Reshaping a nanobody against a DUF192 domain protein

The surface this nanobody covers is made of several strands and neighbouring loops of a DUF192 domain-containing protein from Coriobacteriaceae. It mixes nonpolar side chains with charged groups and exposed backbone.

Target sequence: MSFKYDIPCVATTRSGAEVPLSLRAAKTFRDKAIGYMGARSIAKFCGTVYSRGRSFHTLFMRIPVDVCWIGRFDPSNQSWPVVSLDASVAPWRILFAPRGAVGGIEVAPGTFTESDRPLLIRRLD

Starting nanobody: DVQLQASGGGSVQAGGSLRLSCVASQNISAISFVGWYRQVPGSQRERVALILLGGIYYAGSVEGRFTISRDNAKNSIYLQMNNLKPEDSAVYYCRALIPFSYWGQGTQVTVSS

Predicted structure:
């Protein structure tokens, strides 16, 4: 099962560290509903951006996932502000967007830590 | 502290080719982000080509003409530039994340009609 990760990004964390990301956009309701169901791994530093969505599920997941809750995309800076991080969310969970979030970015587990969470994710394309 | 040394620039006629090299002062085999950017005076640096774990990415204006590559054994990042056009004239900078962003000092490419 192969995804096209066509959106190069960089996340900036609380410490100022920069974490490269390769994302794919979830464009359809089907993309949003399926996510990474059945996947045995997510490639390191890869993930999916859901630019709108107030809930996430990990039903039928085989692996945990890091979830970055994001605000509205800022086209002047080509970036999403990061509202909060749910690190290593276990399979078989339902998550709801915190206040201020309008979407989320789902990435490989262990991409981020709570102590040095991402603050901003910038597109590089 | 990491140093990136870019080289290979020069003057060439339109339609010509150049190969840029960027040598890192430390081992780059574990680095998941490397790239080339360019800048003309008065403008922001623009992305030219990137290598990330998720794939290789090019600016639309250079796709099919430029090829980015890396040689981890030589701690080097390359940009092969073919079919050069006058609008490709710029200072070219290499970039790596380790985990902070490090930039080379740049190498000038000048393409004449």

At the outset, the binder's CDR2 lies over target Tyr5, Asp6, Pro8 and Ser22 and reaches Lys44 and Phe45. CDR3 runs along Gly16 to Pro20, while CDR1 and framework Arg47 meet Phe45, Pro20, Leu124 and Asp125 between them. Residues are numbered sequentially along each chain, not by an antibody scheme.

Every structure and outcome here is computed, and none rests on a binding measurement. Each step is compared with the template, the best design up to that point.

1. What does Gly55Ile do in CDR2? Computed binding goes down. Gly55 has no steady contact with the target, and the variant cannot be placed reliably. A branched side chain may restrict the loop in this setting, but the contacts do not explain the loss.

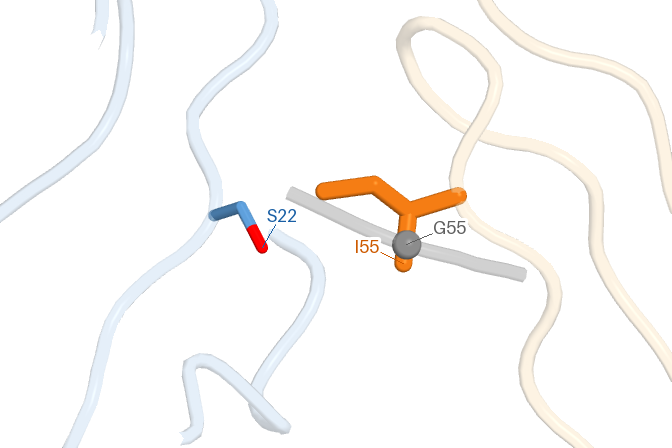
Gly55Ile near target Ser22, with the old side chain gray, the new one orange and target residues blue, as in all the close-ups. These views use one predicted model apiece and draw its polar contacts as dashes; the description keeps to bonds found in a majority of the models.

2. How does Ser32Thr fare in CDR1? It comes out far behind in the prediction. Ser32 rests against target Phe45, whereas the threonine variant has no dependable bound position. Threonine adds just a methyl group, which suggests that space here is tight.

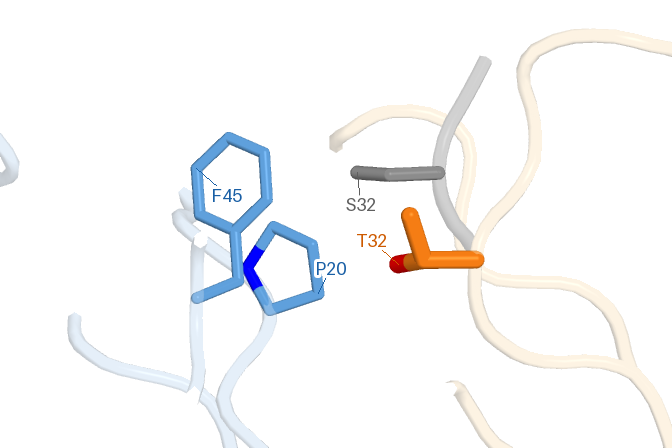
Ser32Thr with target Pro20 and Phe45.

3. What happens when Leu50Met, Leu53Trp and Leu97Arg are combined? Computed binding drops sharply, and the model no longer settles on a complex. In the template, Leu50 touches target Pro8 and Leu124, Leu53 meets Lys44 and Phe45, and Leu97 covers Val10, Glu18 and Pro20. Arginine may suit that largely nonpolar spot poorly, but no single replacement can be blamed.

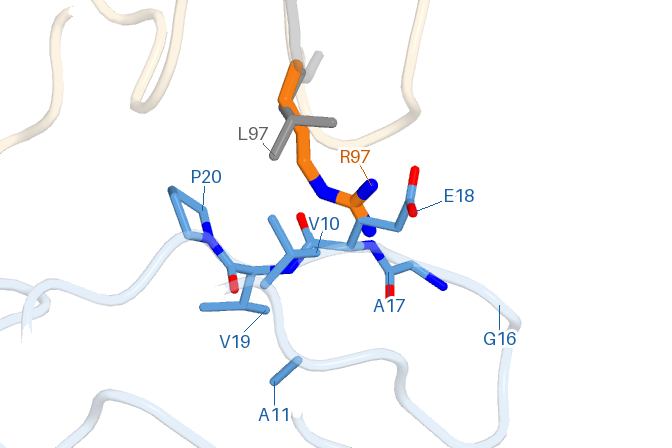
Leu97Arg, laid onto the earlier design's pose, with target Val10, Glu18 and Pro20.

4. Does Leu53Tyr make a difference in CDR2? Predicted binding stays about level, so leucine remains. The tyrosine keeps the contact with target Lys44 but loses Phe45. This position seems able to accommodate a ring without profiting from it.

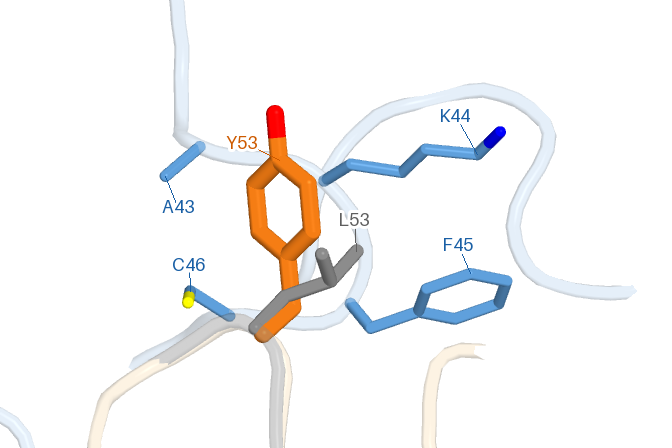
Leu53Tyr beside target Lys44 and Phe45.

5. What about Pro99His in CDR3? The variant falls far behind in the prediction. Pro99 makes a backbone-to-backbone hydrogen bond with target Glu18, and with histidine the binding geometry becomes uncertain. A bulky ring may obstruct the close approach of the two main chains.

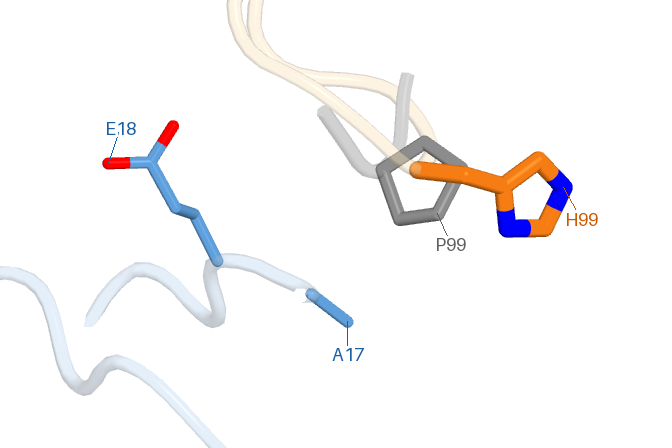
Pro99His, overlaid on the earlier design's pose, with target Ala17 and Glu18.

6. How does the interface respond to Tyr57Arg in CDR2? Computed binding goes down steeply, with no reliable complex. Tyr57 lies against target Tyr5, Asp6 and Pro8 and forms hydrogen bonds to Ser22 and the Tyr5 backbone. Arginine might seem a partner for Asp6, but its flexible chain is probably a poor substitute for a ring over Pro8.

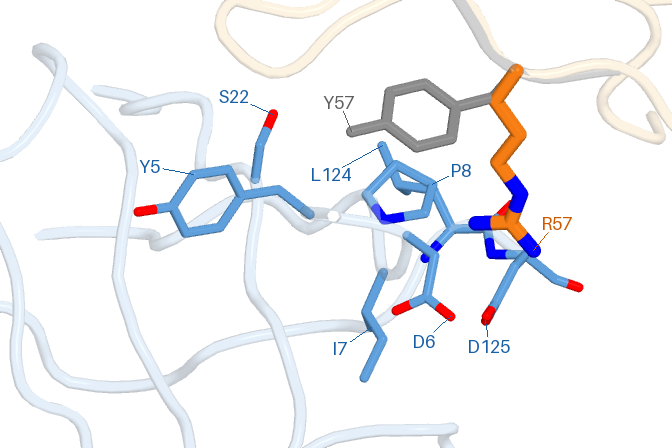
Tyr57Arg, laid onto the earlier design's pose, with target Tyr5, Asp6, Pro8 and Ser22.

7. What follows from Pro99Gly? It comes out far ahead in the prediction and joins the template. Glycine keeps the same backbone hydrogen bond with target Glu18, so its contacts alone do not account for the gain. Removing the proline ring may let CDR3 settle more comfortably against the target strand.

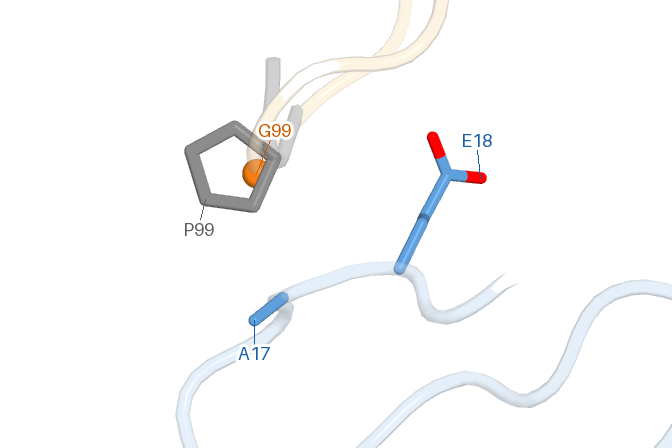
Pro99Gly next to target Ala17 and Glu18.

8. How do Ser32Met, Tyr57Trp and Leu97Met work together? Computed binding falls a long way, and the nanobody's placement becomes unclear. The template residues touch target Phe45, the Asp6, Pro8 and Ser22 patch, and Val10 and Glu18, respectively. Enlarging positions 32 and 57 could crowd the interface, though the individual effects cannot be separated.

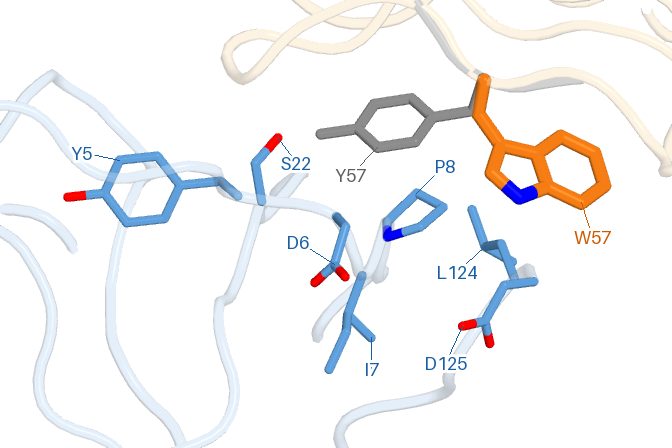
Tyr57Trp, overlaid on the earlier design's pose, with target Tyr5, Asp6, Pro8 and Ser22.

9. What is the effect of Gly54Ser in CDR2? The prediction puts it far behind. The backbone of Gly54 forms a hydrogen bond with target Ser22, and the serine variant yields no trustworthy arrangement. The turn may need a shape that glycine adopts easily, or lack room for a side chain.

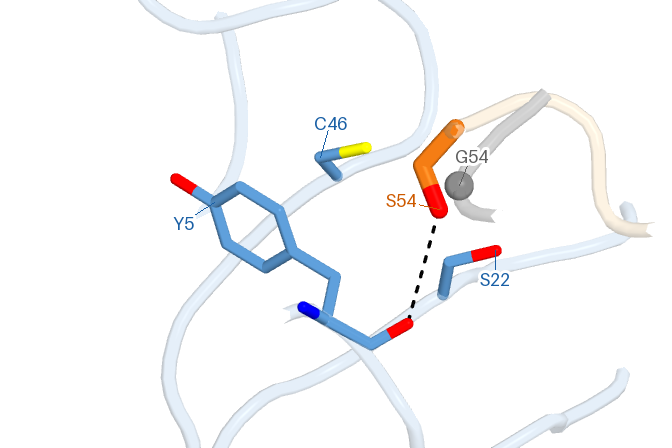
Gly54Ser with target Tyr5, Ser22 and Cys46.

10. Where do Leu52Phe, Gly54Leu and Leu97Ile take the design? It ends up far behind in the prediction, without a well-defined complex. In the template, Leu52 touches target Pro8, Gly54 bonds to Ser22, and Leu97 meets Val10 and Glu18. Losing the glycine is a plausible cause given step 9, but the other replacements may contribute.

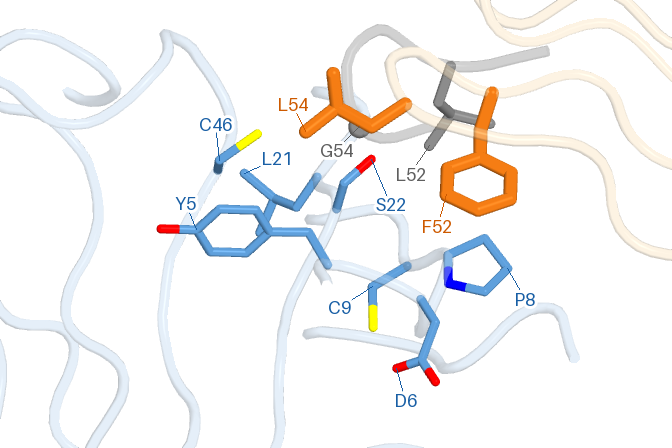
Leu52Phe and Gly54Leu near target Pro8, Leu21 and Ser22.

11. What comes of Leu53Glu, Tyr57Lys and Gly99Leu? Computed binding goes down heavily, and no bound position is convincing. The set alters the contact with target Lys44 and Phe45, removes the ring over Pro8, and adds bulk beside the backbone bond to Glu18. The latter changes echo steps 6 and 5, although neither is isolated here.

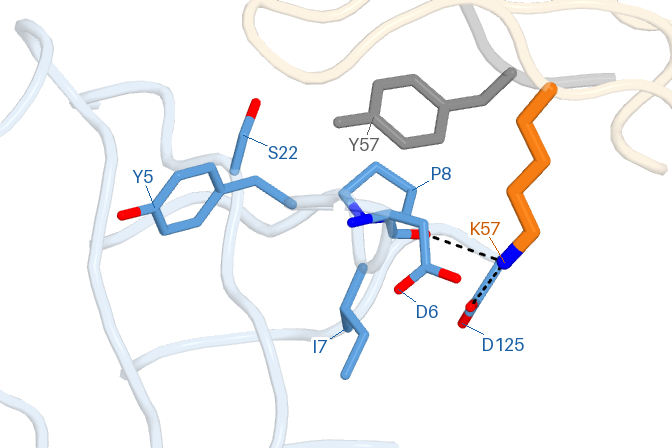
Tyr57Lys with target Tyr5, Asp6, Pro8 and Ser22.

12. How does Leu52Phe behave alone? It comes out far behind in the prediction. Leucine touches only target Pro8, while phenylalanine also reaches Pro20, Leu21 and Leu124. However, binder Ser32 loses Phe45, Phe33 loses Pro20, and Leu53 shifts from Lys44 toward Pro20 and Ser22. The ring appears to gain its contacts by displacing its neighbours.

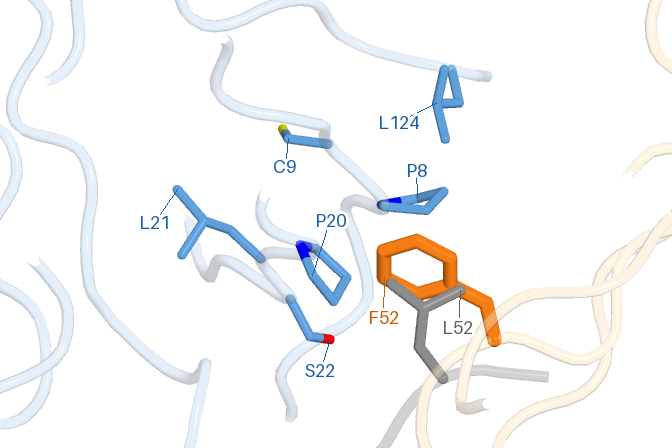
Leu52Phe among target Pro8, Pro20, Leu21 and Leu124.

13. What does Tyr57Glu bring? A large fall in computed binding results, and the complex is no longer modelled with confidence. The tyrosine ring that lay on target Asp6 and Pro8 gives way to a negative charge, which Asp6 may repel. Since arginine also fares badly, losing the ring may matter more than the sign of the charge.

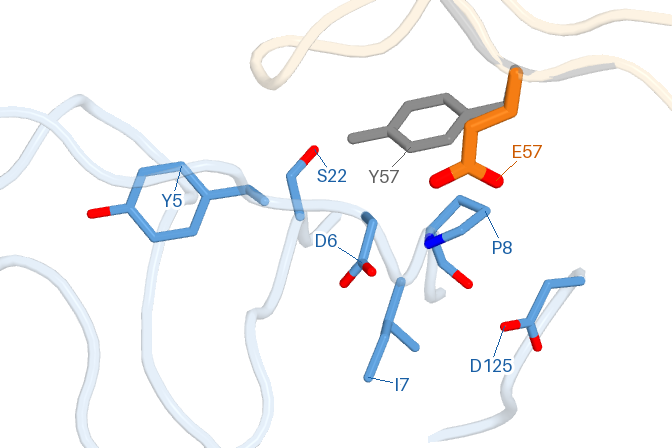
Tyr57Glu, laid onto the earlier design's pose, with target Tyr5, Asp6, Pro8 and Ser22.

14. And Tyr57Asn? This variant comes out behind in the prediction. Asparagine still touches target Pro8, and binder Leu97 picks up Pro20, but the Asp6 contact and the hydrogen bonds to Tyr5 and Ser22 disappear. A neutral amide seems better tolerated than arginine or glutamate, yet too small to do the tyrosine's work.

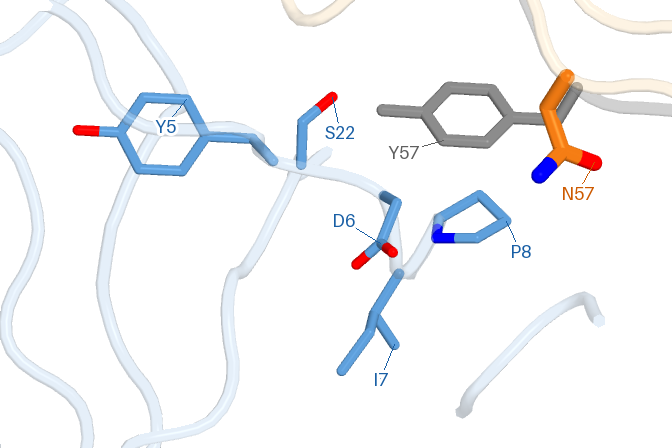
Tyr57Asn with target Tyr5, Asp6, Pro8 and Ser22.

15. What does Leu53Glu do by itself? Computed binding goes up, and the replacement is carried forward. Where leucine leaned on target Lys44 and Phe45, glutamate only brushes Ser22 and Lys44, while binder Leu97 gains contact with Pro20. General attraction to the lysine could help, though no salt bridge is seen. The loss in step 11 therefore probably stems from the accompanying replacements.

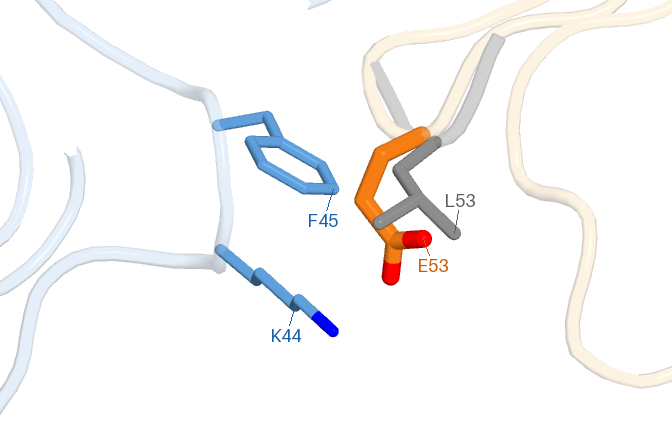
Leu53Glu beside target Lys44 and Phe45.

16. How does Leu50Ile compare in CDR2? It lands behind the template in the prediction. Leucine spans target Pro8 and Leu124, whereas isoleucine keeps only Pro8. Moving the branch closer to the backbone apparently costs the reach needed to cover both.

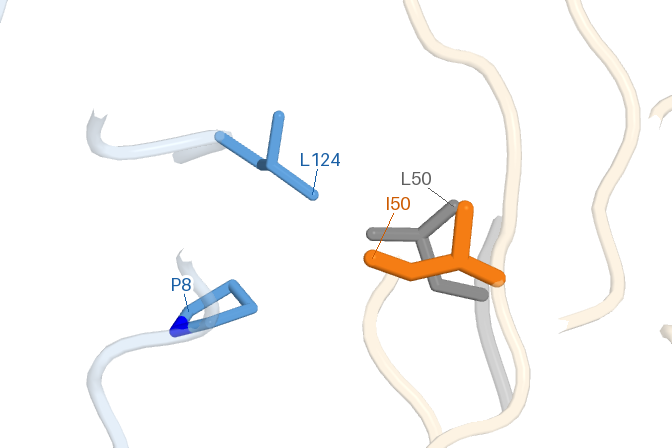
Leu50Ile with target Pro8 and Leu124.

17. What happens with Ser32Asp, Phe33Trp and Phe100Asn? Computed binding goes far down, leaving the nanobody's position unresolved. In the template, Ser32 meets target Phe45, Phe33 covers Val10, Pro20 and Leu124, and Phe100 lies on Gly16 and Ala17. A charge beside Phe45, a larger ring at position 33 or a lost ring at position 100 could each be responsible.

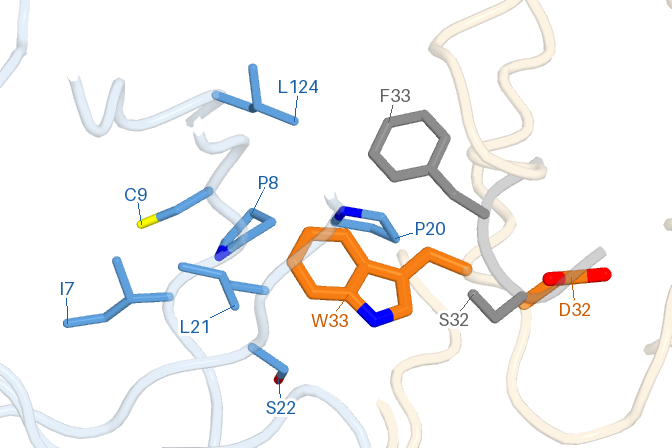
Phe33Trp and Ser32Asp with target Pro8, Pro20 and Leu124.

18. How do Leu52Ile, Gly55Ile and Tyr57His perform together? They come out ahead in the prediction, and all three enter the template. Ile52 adds target Pro20 to the Pro8 contact, and Ile55 reaches Tyr5, which glycine did not. His57 gives up the tyrosine's interactions with Tyr5, keeps Asp6 and Pro8, and makes a hydrogen bond to Ser22. Elsewhere, binder Glu53 gains Phe45, Gly54 loses its Ser22 bond, and Leu97 loses Pro20. Gly55Ile was unfavorable alone in step 1, so perhaps the smaller ring at 57 makes room for it, but credit belongs to the set.

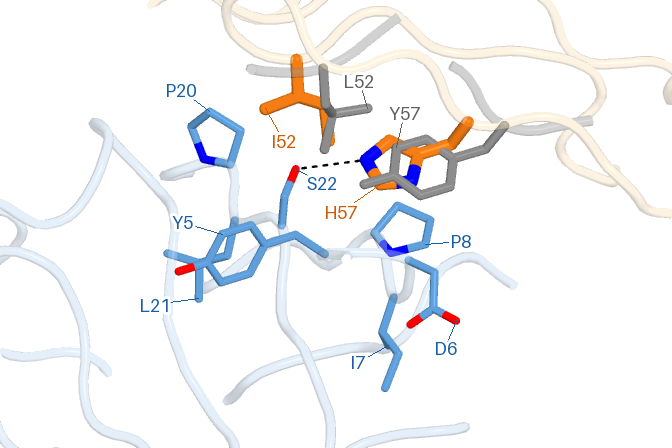
Tyr57His and Leu52Ile with target Asp6, Pro8, Pro20 and Ser22.

The best design overall carries Leu52Ile, Leu53Glu, Gly55Ile, Tyr57His and Pro99Gly. It comes out far ahead of the starting nanobody in the prediction, with a confidently modelled interface.

Final nanobody: DVQLQASGGGSVQAGGSLRLSCVASQNISAISFVGWYRQVPGSQRERVALIIEGIIHYAGSVEGRFTISRDNAKNSIYLQMNNLKPEDSAVYYCRALIGFSYWGQGTQVTVSS

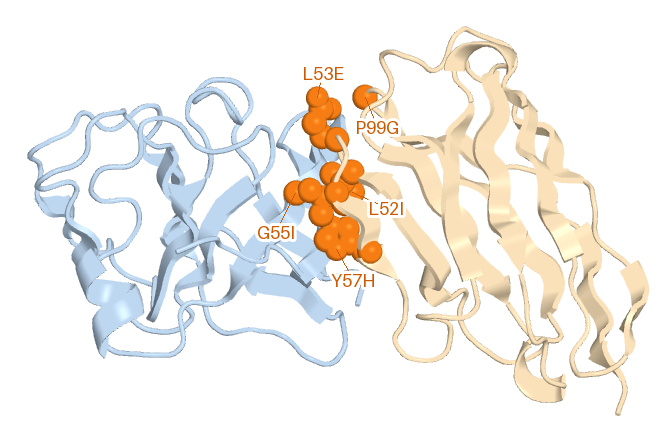
The whole final complex, with the target pale blue, the binder pale orange and the side chains that differ from the start as orange spheres.

What does this target want from a binder? The predictions favor close nonpolar cover of target Pro8, Val10, Pro20 and Leu124, supplied by binder Phe33, Leu50, Ile52 and Leu97. They also favor a CDR3 that follows the strand at Glu18, with flexible Gly99 making a backbone hydrogen bond. Arg95 forms a salt bridge to that glutamate, Ser101 adds hydrogen bonding, and Arg47 binds the Leu124 backbone, though these three are never varied.

In CDR2, the preferred residue at 57 is a polar ring that can lie on Pro8 and bond to Ser22, with histidine succeeding in the company of isoleucines at 52 and 55. Glutamate is favored at 53, near target Lys44. The predictions argue against enlarging Ser32 or Gly54, putting phenylalanine at 52 or isoleucine at 50, adding bulk at 99, and trading the ring at 57 for a charged chain or a small amide.